The target was a bacterial DUF86 domain-containing protein: MLSPEDAVRLRHMLEATEKAMTFSKNRTRADLDTDEQLTLALTRLLEIIGEAAAAVSESVRNQDTGISWRAIIGTRNRLIHGYFDVDKDIIWKIISQDLPHLLAELRRRLA

The starting binder was a 125-residue nanobody: DVQLVESGGGLVQPGGSLRLSCAASGRTFSIYTMGWFRQAPGKEREFVVAIDWDGYTDDAVSLEGRFTISRDNAKNTVYLQINSLRPEDTAVYYCASLKFIFISDPENPNSYGYWGQGTLVTVSS

Co-folded model of the target and the binder:
Amino acid sequence: MLSPEDAVRLRHMLEATEKAMTFSKNRTRADLDTDEQLTLALTRLLEIIGEAAAAVSESVRNQDTGISWRAIIGTRNRLIHGYFDVDKDIIWKIISQDLPHLLAELRRRLA
Amino acid sequence: DVQLVESGGGLVQPGGSLRLSCAASGRTFSIYTMGWFRQAPGKEREFVVAIDWDGYTDDAVSLEGRFTISRDNAKNTVYLQINSLRPEDTAVYYCASLKFIFISDPENPNSYGYWGQGTLVTVSS
Repeated sequence: MLSPEDAVRLRHMLEATEKAMTFSKNRTRADLDTDEQLTLALTRLLEIIGEAAAAVSESVRNQDTGISWRAIIGTRNRLIHGYFDVDKDIIWKIISQDLPHLLAELRRRLA
Repeated sequence: DVQLVESGGGLVQPGGSLRLSCAASGRTFSIYTMGWFRQAPGKEREFVVAIDWDGYTDDAVSLEGRFTISRDNAKNTVYLQINSLRPEDTAVYYCASLKFIFISDPENPNSYGYWGQGTLVTVSS
């Protein structure tokens, strides 16, 4: 059973994940090249997911092998190259392919 | 697309050692968990060991620590050091990459989306 504090952090991850999927609905990878507002919003939402994941207790993270906690927490370091250079291919891969599965896993844990 | 190429297999004596290599190309390789599996004749593919982007490893307890994984992200290469080889270690060894960045079940071969062709390790009796 999750502690109240860990449940709050999982809910923050869930809400940011839902927002990222909503913002990217009916969008394409190419939109990240032309819509800076979208790119910044999606990047920030991925950072929020990572920050919330880092606040989940280590005992929960270590026992939960179905989520790549270390990858989620480290996302900021992977997304930023230099000052403003973000890896849009990685952002899009995560948003389009990883987040639907992360959403399902977070919902299962909060049920 | 992603390509994984294993090398370093061969014939060894019991008690010997081998180092297998897995060269990867075709995507930002450093962010994915990589794993080694093996398949002996007539058996199902068996988890050996995995390593995440940060160097954290998961290994099969039954292998008694004889298998050590490492990665060199600058070279996009993963290594498997096999020590104290036994005849029952004879198998084709496969390198694999997880399908997803955020979703992990490294012991489950169905979690991996990309596989090499394998390299044969034979331990003589």

The site was largely helical. The binder's CDR1 loop lay against target Arg78 and Ile90, while CDR2 gathered around target Arg70. CDR3 placed Phe102 among target Ala71, Ile72, Thr75, Ile94, Asp98, Leu99 and Leu102, a mostly hydrophobic pocket. Residues were numbered sequentially along each chain, without an antibody scheme.

Structures and outcomes alike were computed, so a prediction, not an assay, decided each comparison. Each candidate was built on the best design so far, its parent.

The Lys99Glu, Phe100Lys and Phe102Gly variant was predicted to be a far weaker binder than the parent. In CDR3, Lys99 had only grazed the target, but Phe100 had rested against target Gln97, Asp98 and His101, and Phe102 had filled the pocket. Losing both rings was a plausible cause, though the candidate could not be placed reliably.

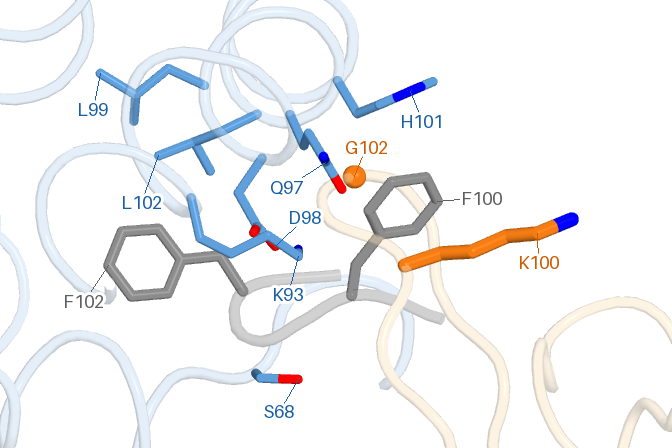
Phe102Gly and Phe100Lys on the parent's pose, with old side chains gray, new ones orange, and target residues, including Asp98 and His101, blue. Each close-up shows one of several predicted models, with close polar atoms joined by dashes; a bond that most other predictions lack is treated as absent in the text.

Next came Asp105Gln, which tended to leave predicted binding alone. This CDR3 residue brushed target Thr65 before, and Thr65 and Gly66 afterward, so its charge apparently mattered little at the rim. The parent was kept.

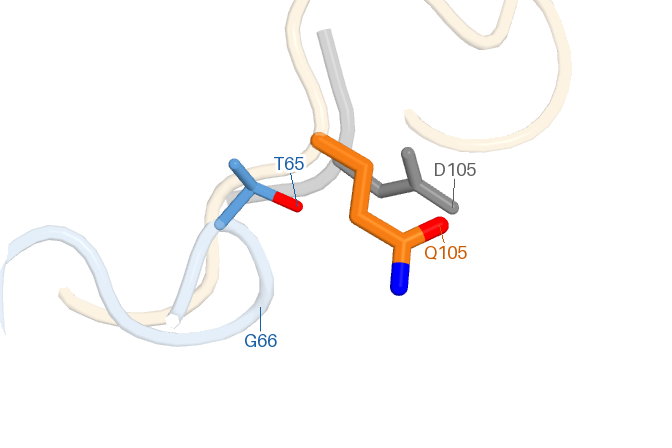
Asp105Gln beside target Thr65 and Gly66.

With Phe100Gly and Ile103Val, the modelled complex held together far less tightly than with the parent. The two original CDR3 side chains had shared target His101, with Ile103 also reaching target Leu102. No dependable pose emerged. Glycine may have both removed surface and loosened the loop, but it was not tested alone.

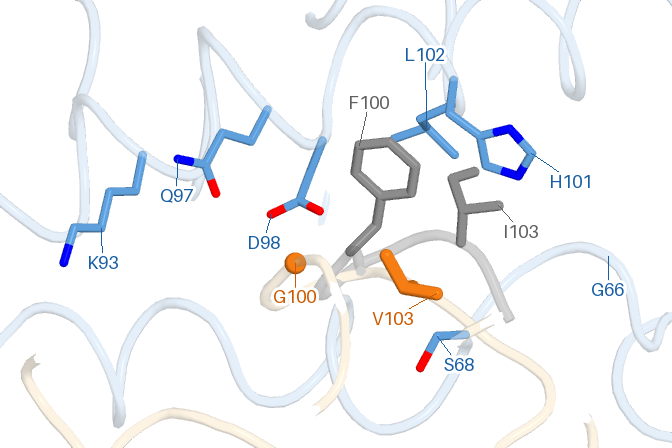
Phe100Gly and Ile103Val near target Gln97, Asp98, His101 and Leu102.

Asp54Trp, in CDR2, left computed binding about where it was and was not kept. A salt bridge to target Arg70 gave way to contact with Arg70 and Gly74. Aromatic rings can lie favorably against arginine, which perhaps repaid the lost charge pair.

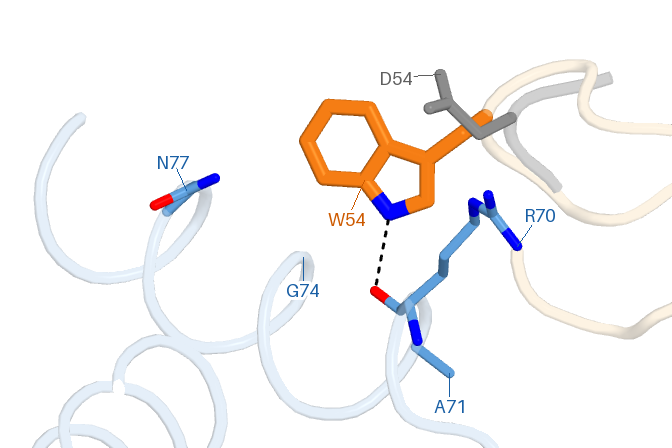
Asp54Trp beside target Arg70 and Gly74.

Predicted binding strength for Ile103Gln with Asp105Leu seemed lower than for the parent. Leu105 settled against target Thr65, but where Ile103 had covered target His101 and Leu102, glutamine only skimmed Ser68 and His101. Binder Phe102 also lost target Leu99. A polar residue may have suited the pocket's edge poorly, although the two substitutions were not separated.

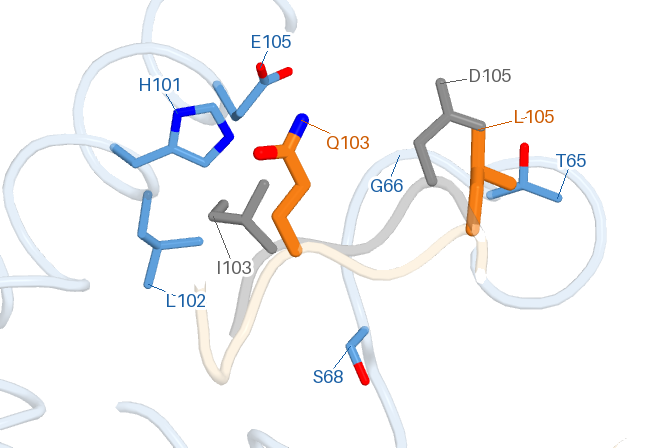
Ile103Gln and Asp105Leu near target Thr65, Ser68, His101 and Leu102.

Once Phe100Lys was made alone, binding was expected to fall sharply relative to the parent. Lysine still reached target His101 but gave up Gln97 and Asp98, forming no salt bridge with that aspartate. This suggested that hydrophobic bulk served the position better than a complementary charge.

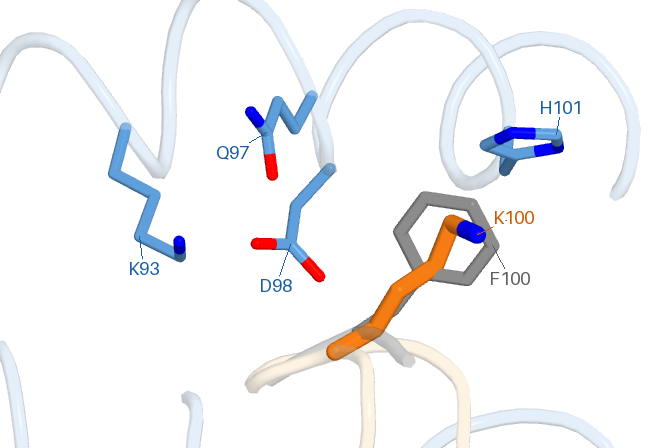
Phe100Lys among target Lys93, Gln97, Asp98 and His101.

The Asp52Trp variant was predicted to be a stronger binder than the parent. This CDR2 position exchanged a salt bridge with target Arg70 for contact with Ala71. Its neighbor Trp53 moved from target Ala71 and Gly74 to Thr75 and Ile90, and binder Ile31 gained target Lys93. The rearranged nonpolar contacts probably outweighed the salt bridge, and this candidate became the parent.

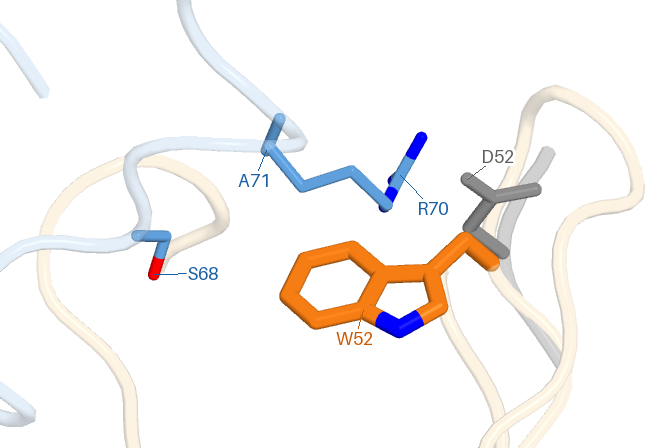
Asp52Trp near target Ser68, Arg70 and Ala71, with the old binder laid onto the new pose.

Then came Thr28Tyr with Ser104Phe, which worsened predicted binding greatly. In CDR1, tyrosine turned a glancing contact with target Asp89 into fuller contact with Asp89 and Lys93. In CDR3, phenylalanine leaned on target Ser68, but the backbone hydrogen bond to that residue disappeared. Binder Trp53 also lost target Ile90, so the added bulk may have disturbed the existing fit.

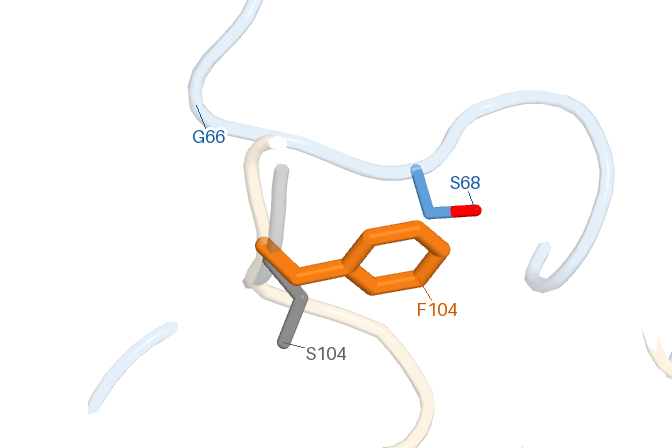
Ser104Phe beside target Gly66 and Ser68.

The complex carrying Phe100Gln, Ile103Phe and Ser104Thr was modelled as much less tightly bound than the parent's. These CDR3 positions had supplied contacts around target His101 and the backbone bond to target Ser68. A polar residue at 100 echoed the earlier lysine, but without a trustworthy pose the cause stayed open.

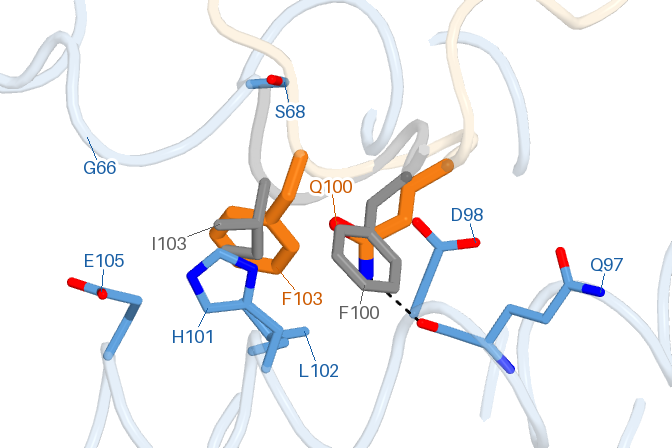
Phe100Gln and Ile103Phe near target Gln97, Asp98, His101 and Leu102.

Ser30Asp, Ile31Leu and Trp53Gln together left computed binding essentially unchanged. In CDR1, Asp30 made a new salt bridge to target Arg78, while Leu31 kept target Ile90 but lost Asp89 and Lys93. Gln53 traded tryptophan's contacts for target Gly74 and a hydrogen bond to the backbone of target Ala71. Polar gains seemed to balance the lost surface, and the parent stayed.

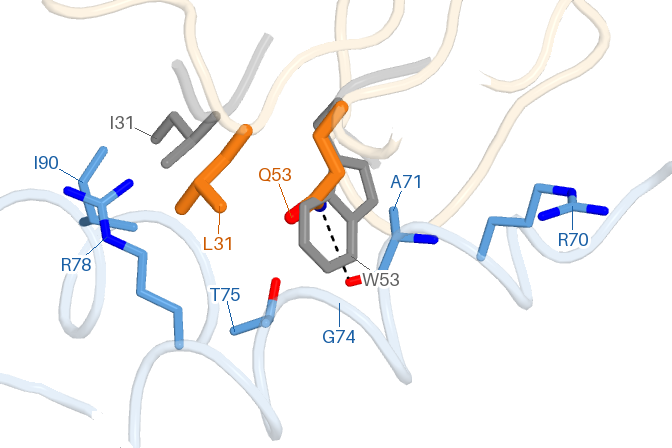
Trp53Gln and Ile31Leu near target Ala71, Arg78 and Ile90, with the old binder laid onto the new pose.

Modelled binding strength for Tyr56Asn was lower than for the parent. The CDR2 tyrosine had lain against target Arg70, whereas the shorter asparagine found no lasting partner. Binder Asp58 picked up a salt bridge to that arginine, but apparently could not replace the ring.

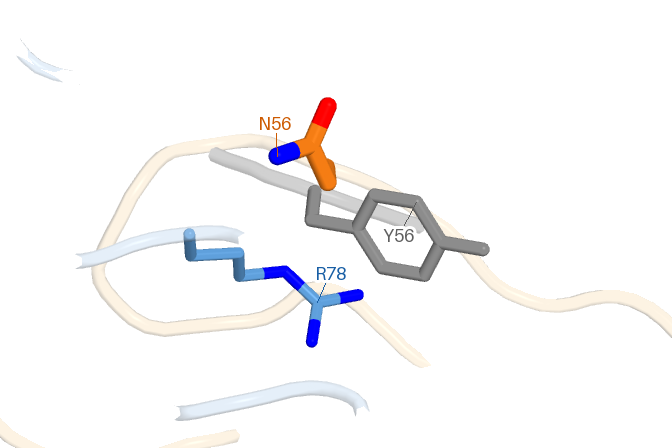
Tyr56Asn with target Arg78, the old binder laid onto the new pose.

With Phe102Tyr in place, binding was expected to decrease relative to the parent. The ring stayed in the pocket and the backbone still bonded to target Asp98, but the backbone pairing with target Ser68 and the contact with Ala71 were lost. Accommodating a hydroxyl in such nonpolar surroundings may have displaced the loop.

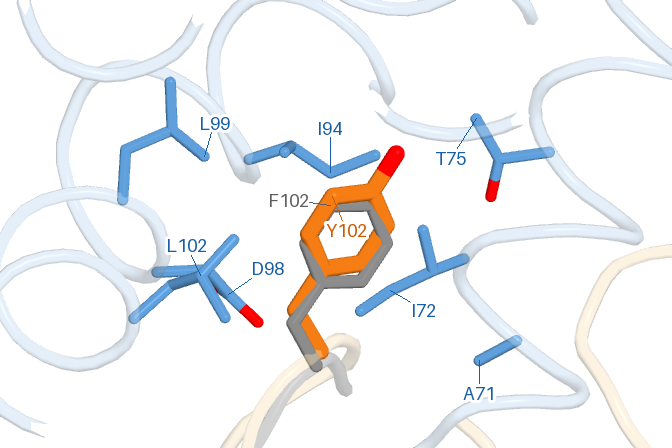
Phe102Tyr among target Ile72, Thr75, Ile94, Leu99 and Leu102.

The Ile31Met and Phe102Glu variant was computed to be a much weaker binder than the parent. Methionine kept the same partners as isoleucine. Glutamate gained a hydrogen bond to target Thr75 and a salt bridge to Arg78, yet abandoned Ser68, Ala71, Ile72 and Leu99. The likelier culprit was therefore the charge at the hydrophobic pocket, where new polar bonds might not repay the cost of shedding water.

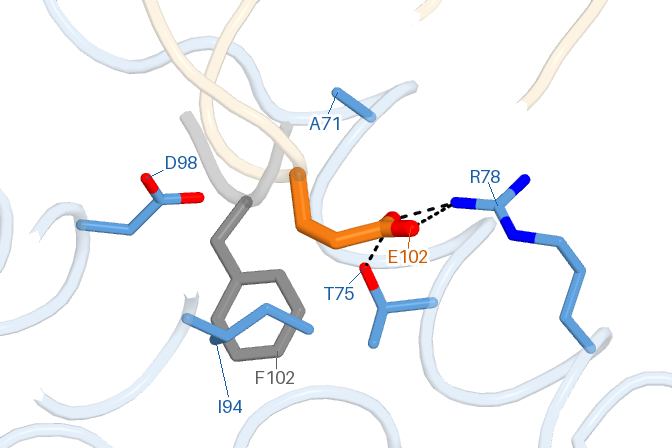
Phe102Glu near target Thr75, Arg78 and Ile94, with the old binder laid onto the new pose.

Next was Trp53Thr with Ile103Leu, which tended to worsen predicted binding. Leu103 retained target His101 and Leu102 and added Ile67. Thr53, however, lost target Thr75, Arg78 and Ile90 and, unlike the earlier glutamine, found nothing in exchange. That seemed the more probable source of the decline.

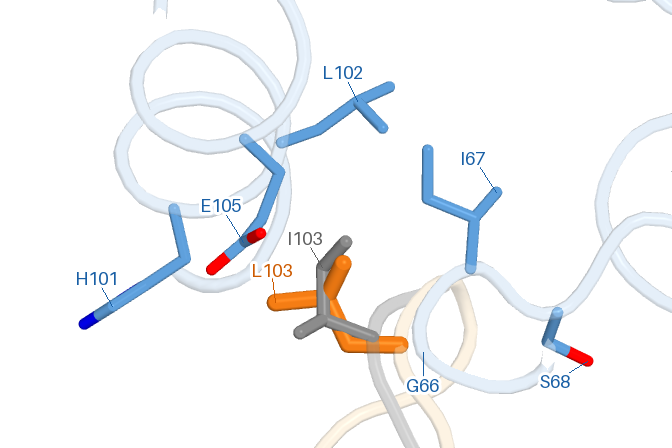
Ile103Leu beside target Ile67, His101 and Leu102.

With Phe100Leu and Ile103Val, the modelled complex held together more tightly than with the parent. Leu100 preserved the contacts with target Gln97, Asp98 and His101, so an aromatic ring was not required there. Val103 kept target His101 and Leu102 and added Glu105. Smaller hydrophobic side chains perhaps fitted more closely, though neither could be credited alone. Both were carried forward with Trp52.

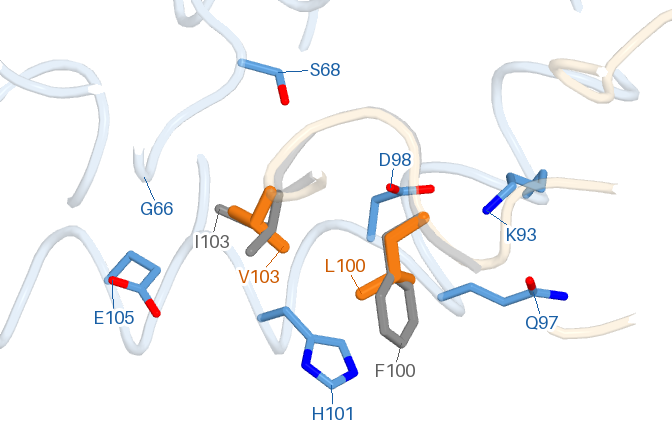
Phe100Leu and Ile103Val near target Gln97, Asp98, His101 and Glu105.

Asp54Gly in the binder weakened predicted binding relative to this new parent. The salt bridge to target Arg70 vanished, although binder Asp58 formed one instead. Since tryptophan had been tolerated at 54 in an earlier parent, the position seemed to need a side chain that reached the arginine, whether charged or not.

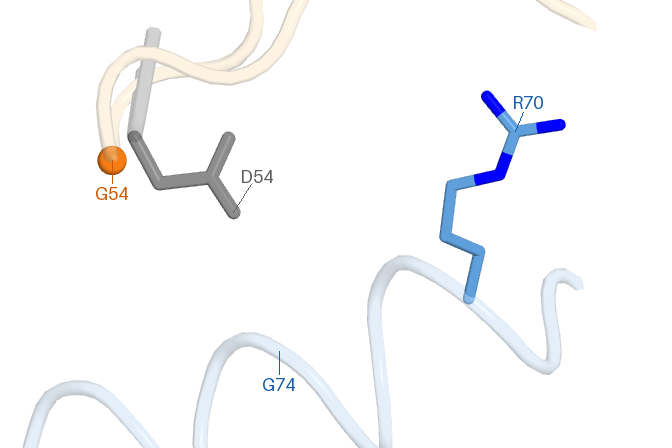
Asp54Gly beside target Arg70 and Gly74.

Computed binding strength for Leu100Thr with Ile101Phe was far below the parent's. Binder Ile101 had touched target Ile94 while its backbone bonded to target Ser68 and Asp98. A ring might have crowded that spot, and threonine offered less hydrophobic surface than leucine, but the pose was too uncertain to tell.

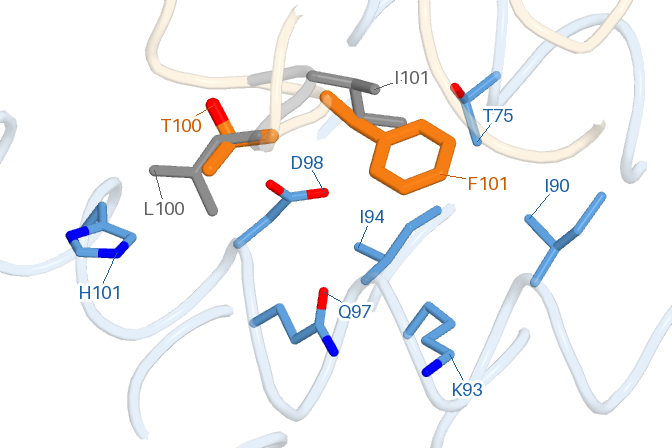
Leu100Thr and Ile101Phe near target Ile94, Gln97, Asp98 and His101.

Once Pro109Leu was introduced, binding was expected to drop steeply relative to the parent. Neither residue at this CDR3 position made lasting contact with the target. Elsewhere, binder Ile31, Trp53 and Ile101 lost target Lys93, Ile90 and Ile94, respectively, while other contacts appeared. The effect was presumably indirect, with proline's rigidity having helped to shape the loop.

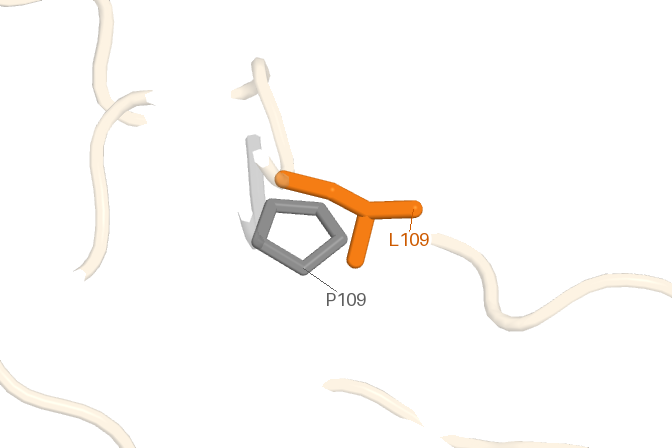
Pro109Leu, with no target residue close enough to be drawn.

The Ile31Tyr, Ile101Ala and Pro109Leu variant was predicted to be a stronger binder than the parent, and all three substitutions were kept. The pose shifted. Tyr31 left target Asp89, Ile90 and Lys93 for Asn77, Arg78 and His81, hydrogen bonding to the histidine. Ala101 gave up isoleucine's contacts for a backbone bond to target Thr75, and Trp53 moved to target Arg70 and Ile73. Leu109 still lay off the interface. A substitution that was damaging alone had thus been accommodated, perhaps because the new pose asked something different of the loop.

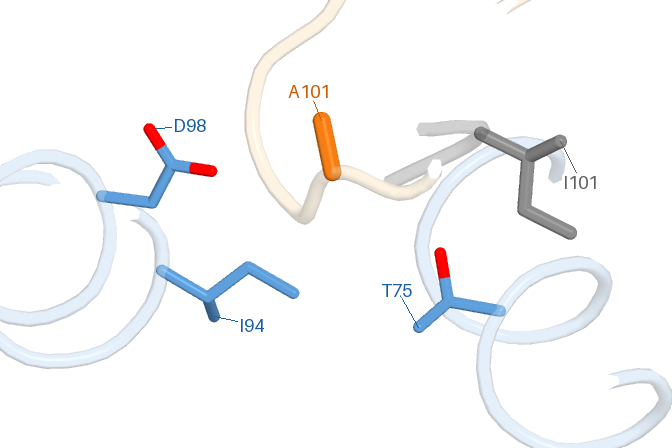
Ile101Ala near target Thr75, Ile94 and Asp98, with the old binder laid onto the new pose.

That candidate was the best overall, with a confidently modelled interface and far better predicted binding than the start. It carried Ile31Tyr, Asp52Trp, Phe100Leu, Ile101Ala, Ile103Val and Pro109Leu: DVQLVESGGGLVQPGGSLRLSCAASGRTFSYYTMGWFRQAPGKEREFVVAIWWDGYTDDAVSLEGRFTISRDNAKNTVYLQINSLRPEDTAVYYCASLKLAFVSDPENLNSYGYWGQGTLVTVSS

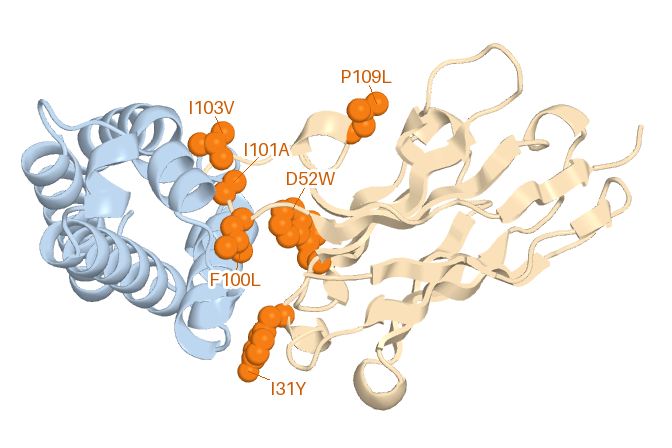
The whole final complex, with the target pale blue, the binder pale orange, and side chains that differ from the start as orange spheres.

Taken together, the predictions favored a binder that put Phe102 into the pocket around target Ile72, Ile94, Leu99 and Leu102, where it finally reached Leu46 and Ile49 too. They favored hydrophobic neighbors, with Leu100 ending against target Thr75, Arg78 and Ile90, and Val103 against target Asp98 and His101. The small Ala101 and Ser104 offered backbone hydrogen bonds to target Thr75 and Ser68. In CDR2, the preference was for aromatic residues at 52 and 56 around target Arg70 and Ala71, with side chains at 53 and 54 long enough to engage that helix. In CDR1, Tyr31 met target His81 as part of the combination that shifted the pose.

The predictions disfavored a hydroxyl or charge at binder position 102, and shortening 54 or 56 until contact was lost. Candidates with glycine or polar residues at 100, glutamine at 103, or phenylalanine at 101, 103 or 104 also fared poorly, though mostly alongside other substitutions. Extra salt bridges did not by themselves signal better predicted binding, and replacing Pro109 was tolerated only together with Ile31Tyr and Ile101Ala.